# Designing a nanobody against a tachylectin 2 domain-containing protein

The target was a tachylectin 2 domain-containing protein from Kitasatospora aureofaciens.

Target sequence: MRGARDRGRVALYTGAGDGWTQVRGATDRVFTSRTTLYATDLTTGDIEQYDRGRGTWTRIGGPGATFAATDDHLYGVSPDHSGVFEYTGANGAWTEIGGPVAP

Starting nanobody, numbered sequentially along the chain: QVQLVESGGGLVRTGGSLRLSCAASGSFSGALLIKWYRQAPGLQREWIATISIDGNTKYASSVEGRFTGSRENEETVYLYLNNLEPEDTAVYYCEVHFSNSFQYYWGQGTQVTVSS

Predicted complex (target, then binder):
């Protein structure tokens, strides 16, 4: 899924020409996986996931120090850098997969 | 698990004031920040305030200048509501975020009703 952030808004590429459709405002960062988008909310700092079926965003966790998406997974570093976590894909649940990382 | 209890809500007239409390089972030790939200009937939950561990505060424009949050100790956070308006009628929730995860916890809320 091809998305981009511009001026705190997020858009999806329509697949034709230079066409883009806005799917979110009030965004700090956006992360793209093969099938979905994630974004951090500019106001609350929460990490949210795009629900393509509903056209809405669902909160999947609180603030983190950083996040990264691969084609199939979302990872986050806890705010205090004490752990690295992988999002399970459901119910806002995360699994710790590593220990402290440098700030 | 952390359990949160909001209290201090009630019925007040326009222009009135209330102090809401948020208490944790145990303590807020290790908390990164506490957020306050409110939800009026039939509406989505609205963020209204954030109180960081270092005492810094941030407010939604709808309440800035009227509401003040503070962390009094490791067990209790307050939200002072001043110059209340009927549009402030809602259930008020506190929510805690800890620094070592992405998990968040919130209470059952306290009702604030502002009459004209």
């Amino acid at each position: 899924m091809r998305g981009a952030r511009d001026r705190g808004r997020v858009a999806l590429y329509t697949g034709a020409g230079d066409g883009w459709t806005q799917v979110r405002g009030a965004t700090d960062r956006v992360f793209t996986s093969r099938t979905t988008l994630y974004a951090t909310d500019l106001t609350t700092g929460d990490i949210e996931q795009y629900d393509r079926g509903r056209g809405t965003w669902t909160r999947i966790g609180g603030p983190g120090a950083t996040f990264a998406a691969t084609d199939d997974h979302l990872y986050g570093v806890s705010p205090d850098h004490s752990g690295v976590f992988e999002y399970t894909g459901a119910n806002g649940a995360w699994t710790e997969i590593g220990g402290p990382v440098a700030p | 698990q952390v359990q949160l209890v909001e209290s201090g809500g009630g019925l007040v007239r326009t222009g009135g004031s209330l102090r809401l409390s948020c208490a944790a089972s145990g303590s807020f030790s290790g908390a990164l920040l506490i957020k306050w939200y409110r939800q009026a009937p039939g509406l989505q939950r609205e963020w209204i305030a954030t109180i960081s561990i270092d005492g810094n505060t941030k407010y939604a424009s709808s309440v800035e200048g009227r509401f003040t949050g503070s962390r009094e100790n490791e067990e209790t956070v307050y939200l002072y509501l001043n110059n209340l308006e009927p549009e402030d009628t809602a259930v008020y929730y506190c929510e805690v975020h800890f620094s070592n995860s992405f998990q968040y916890y919130w209470g059952q809320g306290t009702q604030v009703t502002v009459s004209s």

All structures and binding effects here were computed rather than measured, and they may be mistaken.

## 1. Tyrosine 104 to histidine

The first candidate changed the binder's tyrosine 104 to histidine. In the starting design, this CDR3 tyrosine lay against the target's Arg59 and Gly61. The change was predicted to be harmful, and the complex could not be modelled reliably. A smaller, more polar ring may have covered the arginine and the exposed glycine backbone less well.

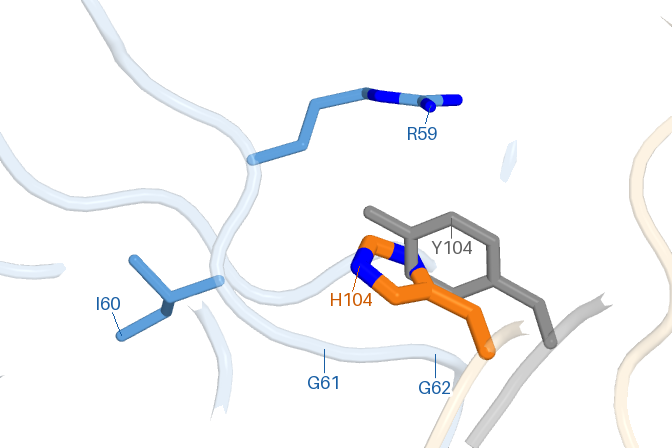
Tyrosine 104 to histidine near target Arg59 and Gly61, with the old side chain gray, the new one orange and target residues blue. The close-ups each come from a single predicted structure, whose polar contacts are dashed; the discussion ignores those that don't recur across predictions.

## 2. Positions 95, 101 and 102

Three CDR3 changes came together: glutamate 95 to alanine, serine 101 to proline and phenylalanine 102 to glycine. Glu95 had formed a salt bridge with target Arg59, while Ser101 only grazed the target. Phe102 had hydrogen-bonded backbone to backbone with target Gly62 and filled a pocket lined by Pro63, Gly64, Phe67, Gly76, Val77, Ser78, Phe85 and Trp94.

This candidate was predicted to bind far worse and had no dependable binding position. Emptying the pocket and removing a charge pair were both plausible causes.

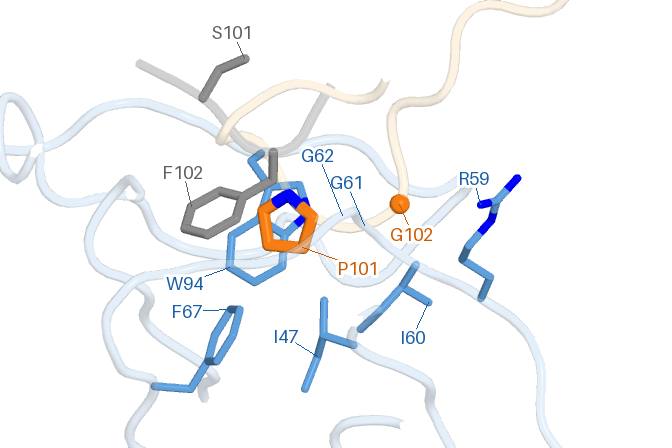
Phenylalanine 102 to glycine and serine 101 to proline, laid onto the earlier design's pose near target Gly62, Phe67 and Trp94.

## 3. Positions 100 and 104

Next came asparagine 100 to histidine and tyrosine 104 to proline. Asn100 had brushed the target's Ser78, Asp80, Ser82 and Phe85, and Tyr104 had covered Arg59 and Gly61. The pair was predicted to be deleterious, leaving the docking uncertain. Proline lacks a broad ring face and restricts the backbone, which may have mattered, although the histidine could also have contributed.

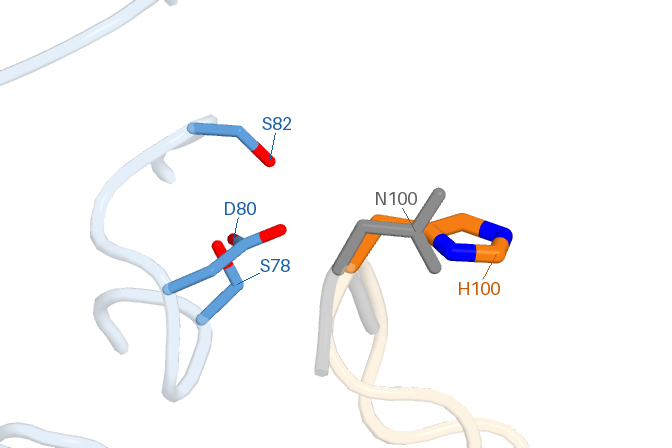
Asparagine 100 to histidine beside target Ser78, Asp80 and Ser82.

## 4. Positions 32, 99 and 104

This candidate combined leucine 32 to valine, serine 99 to asparagine and tyrosine 104 to tryptophan. Leu32, in CDR1, had rested on target Pro79. Ser99 had sat against target Asp80, their backbones hydrogen-bonded, and Tyr104 had met Arg59 and Gly61. Predicted binding diminished. With no trustworthy model of the complex, the loss could not be traced to any one change.

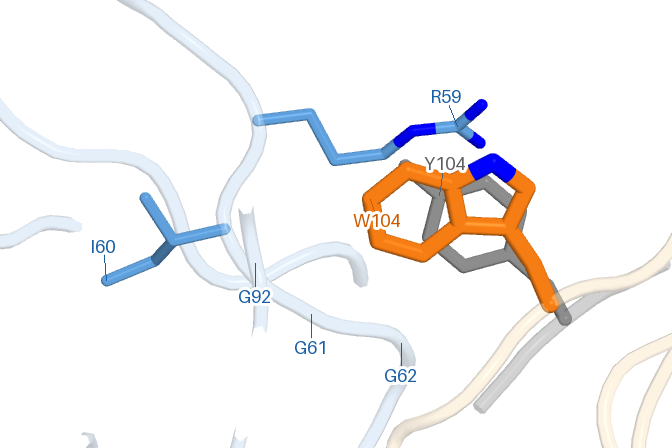
Tyrosine 104 to tryptophan near target Arg59, Ile60 and Gly61.

## 5. Positions 35, 99 and 104

The changes were lysine 35 to threonine, serine 99 to aspartate and tyrosine 104 to phenylalanine. Lys35 had lain against target Thr44, hydrogen-bonded to its backbone and formed a salt bridge with Asp46, despite the positive Arg59 nearby. Ser99 had touched target Asp80, and Tyr104 had touched Arg59 and Gly61.

The combination was predicted to be very harmful, and no reliable arrangement emerged. Threonine could not replace the lysine's reach or charge, and Asp99 may have been repelled by target Asp80.

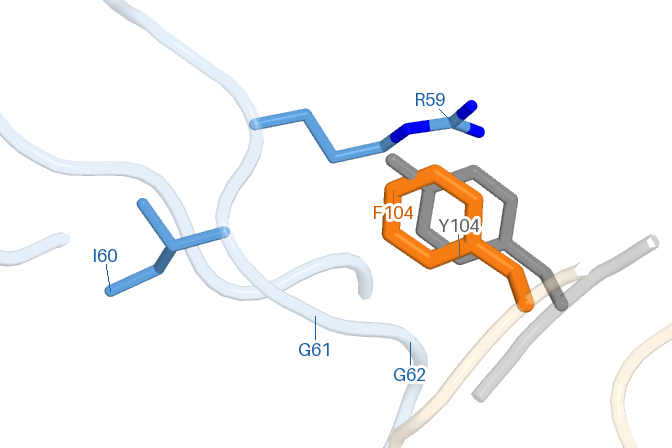
Tyrosine 104 to phenylalanine near target Arg59 and Gly61.

## 6. Positions 32, 98 and 104

Here the changes were leucine 32 to methionine, phenylalanine 98 to glutamate and tyrosine 104 to arginine. Leu32 had leaned on target Pro79, which Phe98 only skimmed, while Tyr104 had faced Arg59 and Gly61. The candidate was predicted to bind much worse, and its placement was unresolved. Repulsion between the new arginine and target Arg59 was one possible reason.

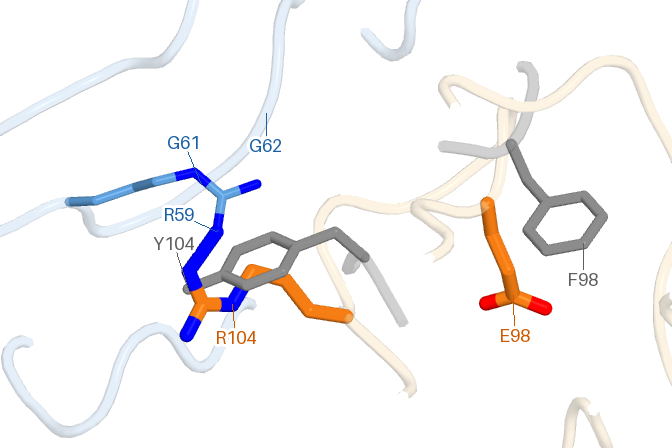
Tyrosine 104 to arginine and phenylalanine 98 to glutamate, with target Arg59, Gly61 and Gly62.

## 7. Positions 95 and 98

This candidate paired glutamate 95 to tyrosine with phenylalanine 98 to leucine. Glu95 had balanced the charge of target Arg59, and Phe98 had made only glancing contact with Pro79. The changes were predicted to diminish binding, with no convincing complex to inspect. Loss of the salt bridge seemed the likelier cause, since tyrosine is bulky and uncharged.

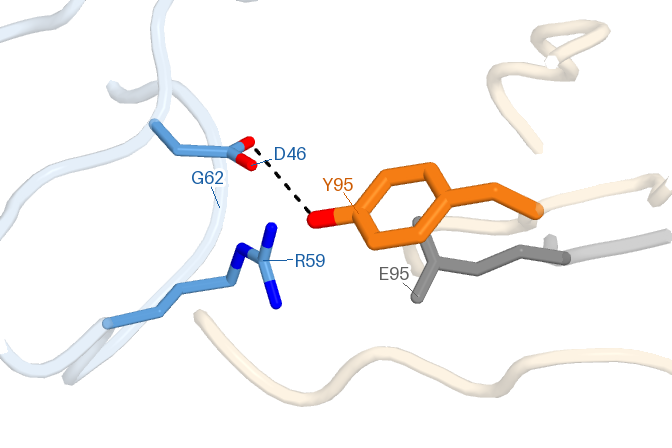
Glutamate 95 to tyrosine near target Asp46 and Arg59.

## 8. Positions 102 and 104

Phenylalanine 102 to tryptophan was tried with tyrosine 104 to arginine. Phe102 had occupied the target's pocket around Phe67, Phe85 and Trp94, and Tyr104 had covered Arg59 and Gly61. The pair was predicted to be strongly deleterious and gave no credible docking. Tryptophan may have crowded the pocket, or the arginine may again have met a like charge.

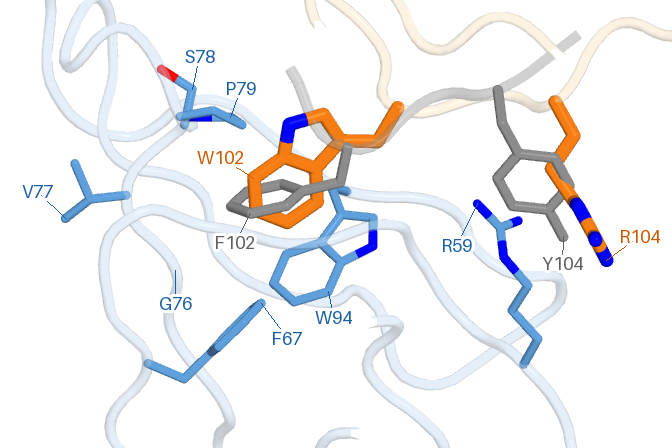
Phenylalanine 102 to tryptophan and tyrosine 104 to arginine near target Arg59, Phe67 and Trp94.

## 9. Positions 32 and 104

The next candidate carried leucine 32 to tyrosine and tyrosine 104 to tryptophan. The old residues had touched target Pro79 and the Arg59 and Gly61 patch, respectively. The modelled interface improved, and this candidate replaced the starting sequence as the best design so far.

Tyr32 kept the Pro79 contact, Trp104 reached target Ile60 as well as Arg59 and Gly61, and the binder's Leu33 settled against target Pro63. Aromatic faces suit proline rings and arginine side chains, so either change could have helped. Candidate 4 had also contained Trp104, suggesting that its loss involved Val32 or Asn99.

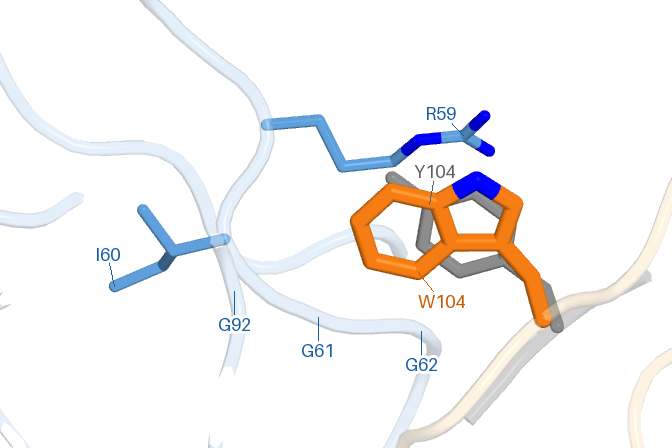
Tyrosine 104 to tryptophan beside target Arg59, Ile60 and Gly61.

## 10. Positions 32, 100 and 102

The new background received tyrosine 32 to asparagine, asparagine 100 to glycine and phenylalanine 102 to proline. Tyr32 had lain on target Pro79, Asn100 had brushed the loop around Asp80, and Phe102 had filled the pocket. Predicted binding fell sharply.

Asn32 had no lasting target contact, and Gly100 remained peripheral. Pro102 kept the backbone bond to target Gly62 but packed only against Phe85 and Trp94. The binder also shifted, so that Lys35 lost its bonds to target Thr44 and Asp46, and Trp47 left Thr43. Weaker nonpolar anchoring may have allowed this movement.

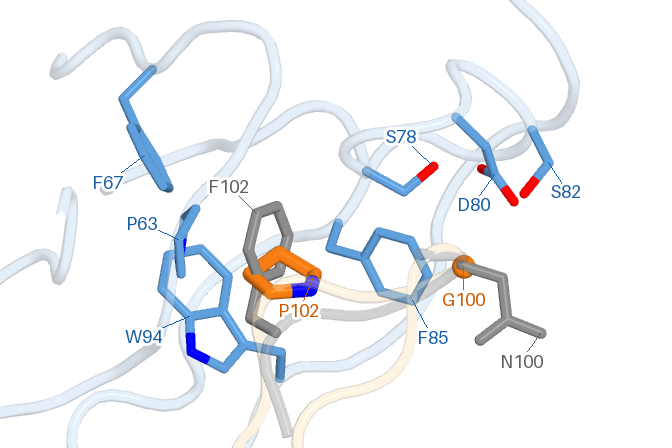
Phenylalanine 102 to proline and asparagine 100 to glycine near target Phe67, Asp80, Phe85 and Trp94.

## 11. Positions 99 and 102

Serine 99 to glycine accompanied phenylalanine 102 to glycine. In the best design so far, Ser99 had made an additional hydrogen bond to target Asp80 besides the backbone one, and Phe102 had occupied the pocket. The candidate was predicted to bind far worse and could not be placed with confidence. The glycines probably left the pocket empty and made CDR3 more flexible.

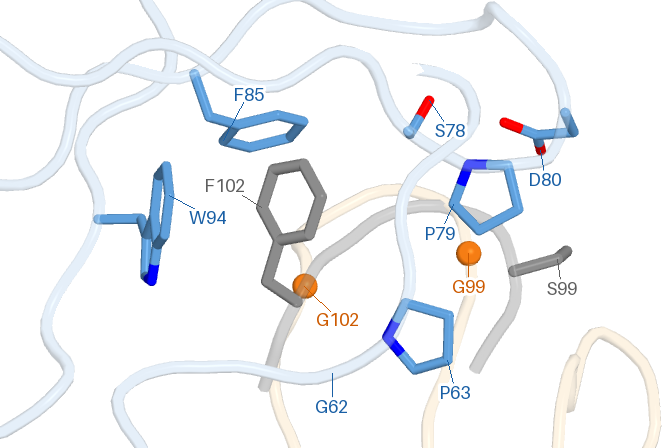
Phenylalanine 102 to glycine and serine 99 to glycine near target Asp80, Phe85 and Trp94.

## 12. Phenylalanine 102 to leucine

The only change was phenylalanine 102 to leucine, at the residue that had filled the pocket and bonded to the backbone of target Gly62. It was predicted to be beneficial, and the candidate became the best design so far.

Leucine gave up target Gly62, Pro63 and Gly64 but kept Phe67, Gly76, Val77, Ser78, Phe85 and Trp94. Ser99 lost its additional bond to target Asp80. In exchange, the binder's Tyr37 met target Arg59, Ser101 met Phe85, and Gln103 hydrogen-bonded to the backbone of Trp94. The binder's Lys35 was also no longer close to Arg59. A smaller hydrophobic anchor may have let its neighbours settle more favorably.

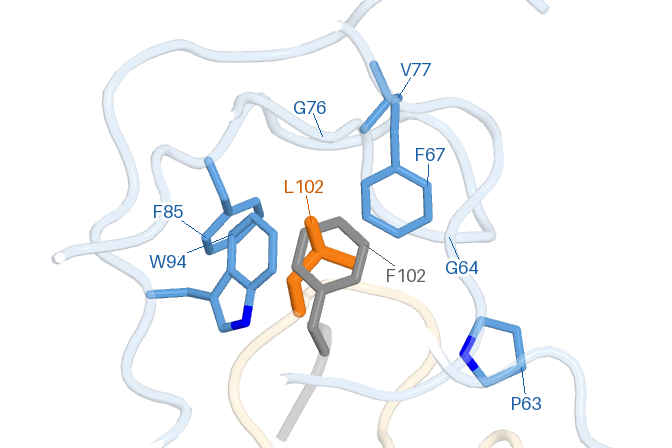
Phenylalanine 102 to leucine among target Phe67, Val77, Phe85 and Trp94.

## 13. Positions 53, 99 and 102

This candidate made the changes isoleucine 53 to serine, serine 99 to alanine and leucine 102 to phenylalanine. Ile53, in CDR2, had no persistent target contact, Ser99 had adjoined target Asp80, and Leu102 had sat in the pocket. The modelled interface deteriorated.

Ser53 made no stable contact either, and Ala99 preserved the Asp80 interactions. Phe102 recovered its earlier contacts, but those just gained by Tyr37, Ser101 and Gln103 disappeared, and Lys35 again neared target Arg59. Undoing the previous change may account for the loss, although the other changes were not tested separately.

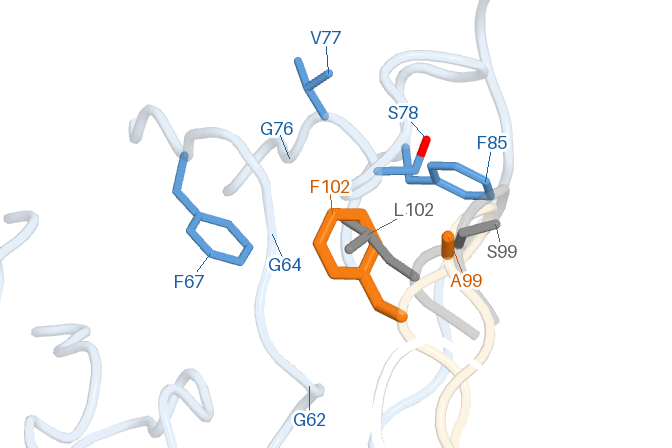
Leucine 102 to phenylalanine and serine 99 to alanine, with target Gly62, Phe67, Ser78 and Phe85.

## 14. Positions 97, 98 and 102

Histidine 97 to aspartate came with phenylalanine 98 to leucine and leucine 102 to phenylalanine. By this stage His97 only grazed target Gly62, Phe98 skimmed Pro79, and Leu102 held the pocket. Together the changes were predicted to boost binding, and all were carried forward in the best design so far.

Asp97 formed a salt bridge with target Arg59 and touched Pro63, although it lay near the negative Asp46. Leu98 stayed marginal, while Phe102 regained the Gly62 backbone bond and also reached Gly61. Elsewhere, the binder's Tyr32 gained target Pro63, and Lys35 packed against Thr44 while approaching Arg59. Tyr37 lost its contacts with target Asp46 and Arg59. The new charge pair was a plausible source of the gain, but this candidate did not isolate it.

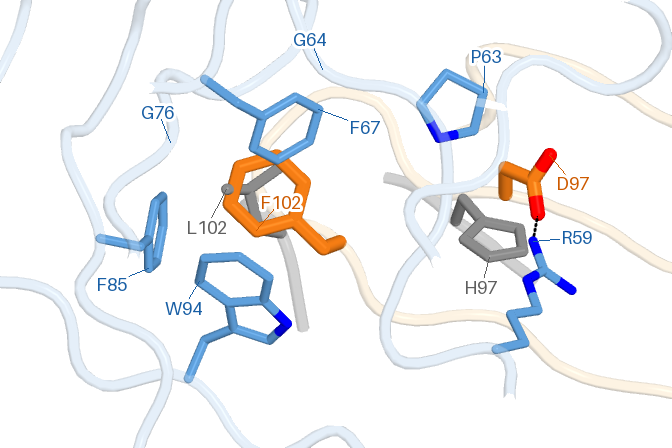
Leucine 102 to phenylalanine and histidine 97 to aspartate near target Arg59, Pro63, Phe67 and Trp94.

## 15. Positions 35, 99 and 104

The changes were lysine 35 to glutamine, serine 99 to asparagine and tryptophan 104 to aspartate. Lys35 had engaged target Thr44 and Asp46, Ser99 had bonded to Asp80, and Trp104 had covered Arg59, Ile60 and Gly61. This set was predicted to be severely harmful, with no reliable bound structure. Removing both a salt bridge and a broad aromatic surface may have cost too much.

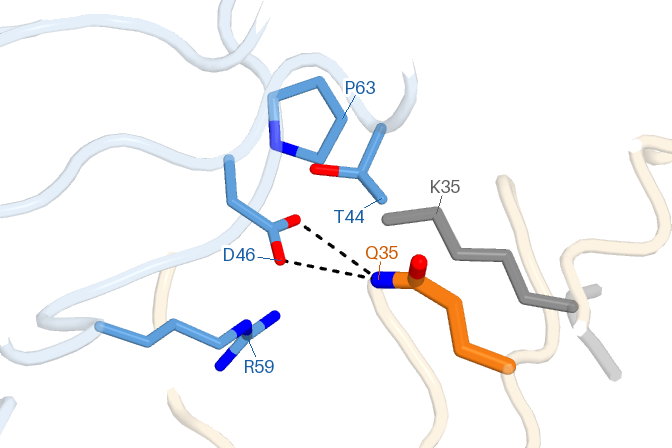
Lysine 35 to glutamine near target Thr44, Asp46 and Arg59.

## 16. Tryptophan 104 to serine

A single change, tryptophan 104 to serine, replaced the ring lying across target Arg59, Ile60 and Gly61. The candidate was predicted to bind worse.

Ser104 hydrogen-bonded to target Arg59, the binder's Trp106 packed against that arginine, and Tyr37 bonded to both it and Asp46. However, Phe102 lost target Gly61 and the Gly62 backbone bond, and Lys35 no longer packed against Thr44. The new interactions apparently could not replace the tryptophan's broad coverage.

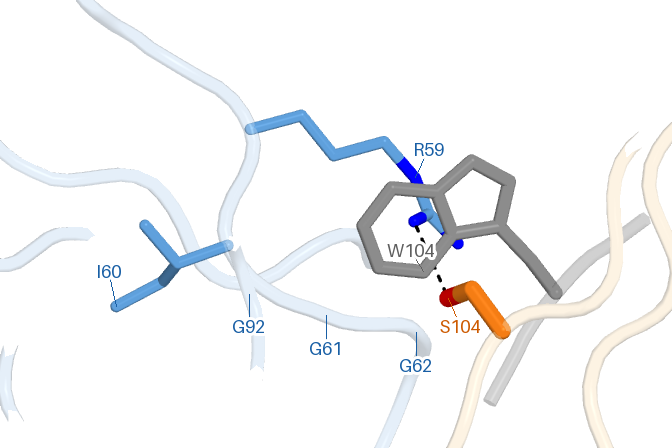
Tryptophan 104 to serine beside target Arg59, Ile60 and Gly61.

## 17. Aspartate 97 to serine

This candidate changed only aspartate 97 to serine. Asp97 had paired with target Arg59 and touched Pro63, with Asp46 close by. The change was predicted to be deleterious. Serine hydrogen-bonded to Arg59 but lost the salt bridge and the Pro63 contact. The aspartate's interactions therefore seemed to outweigh any repulsion from Asp46.

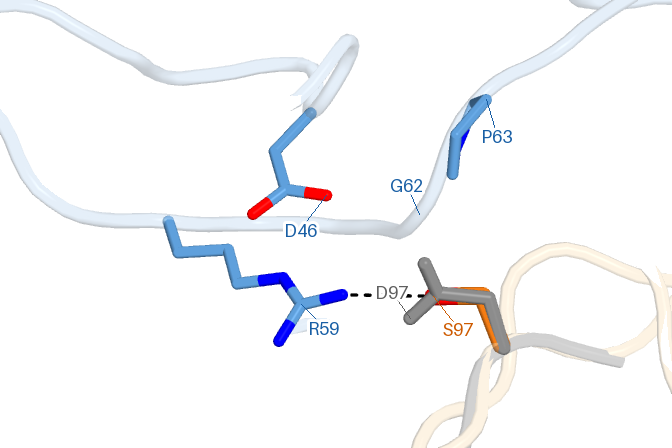
Aspartate 97 to serine near target Asp46, Arg59 and Pro63.

## The final design and what the predictions favored

Candidate 14 was the best overall. It had a confidently modelled interface and was predicted to bind far better than the start. It carried Tyr32, Asp97, Leu98 and Trp104, with position 102 back at its original phenylalanine.

Final sequence: QVQLVESGGGLVRTGGSLRLSCAASGSFSGAYLIKWYRQAPGLQREWIATISIDGNTKYASSVEGRFTGSRENEETVYLYLNNLEPEDTAVYYCEVDLSNSFQWYWGQGTQVTVSS

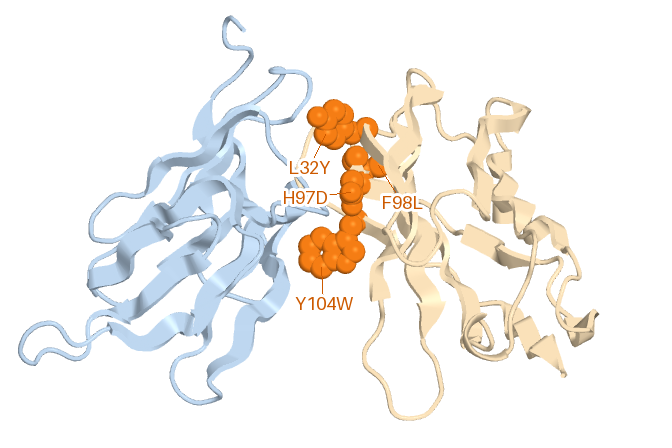
The final complex, with the target pale blue, the binder pale orange and side chains that differ from the start shown as orange spheres.

The predictions favored a medium-sized hydrophobic anchor at binder position 102, in the target pocket formed around Phe67, Val77, Phe85 and Trp94. Leucine did better in a direct comparison, while phenylalanine served in the final combination.

Around target Arg59, the models favored negative charges at binder positions 95 and 97 and a large aromatic side chain at 104, with tryptophan extending over Ile60 and Gly61. The binder's Lys35 supplied the positive partner for target Asp46 and a bond to Thr44, beside framework Trp47 on Thr43 and Thr44. Tyr32 provided a ring against target Pro63 and Pro79, and the small Ser99 held a backbone bond to Asp80.

The clearest things to avoid, each tested alone, were histidine or serine at 104 and serine at 97. Candidates also fared poorly in the predictions when they removed Lys35 or Glu95, replaced Ser99, put arginine at 104, or put glycine, proline or tryptophan at 102. Those warnings were less certain, because each such change came with others.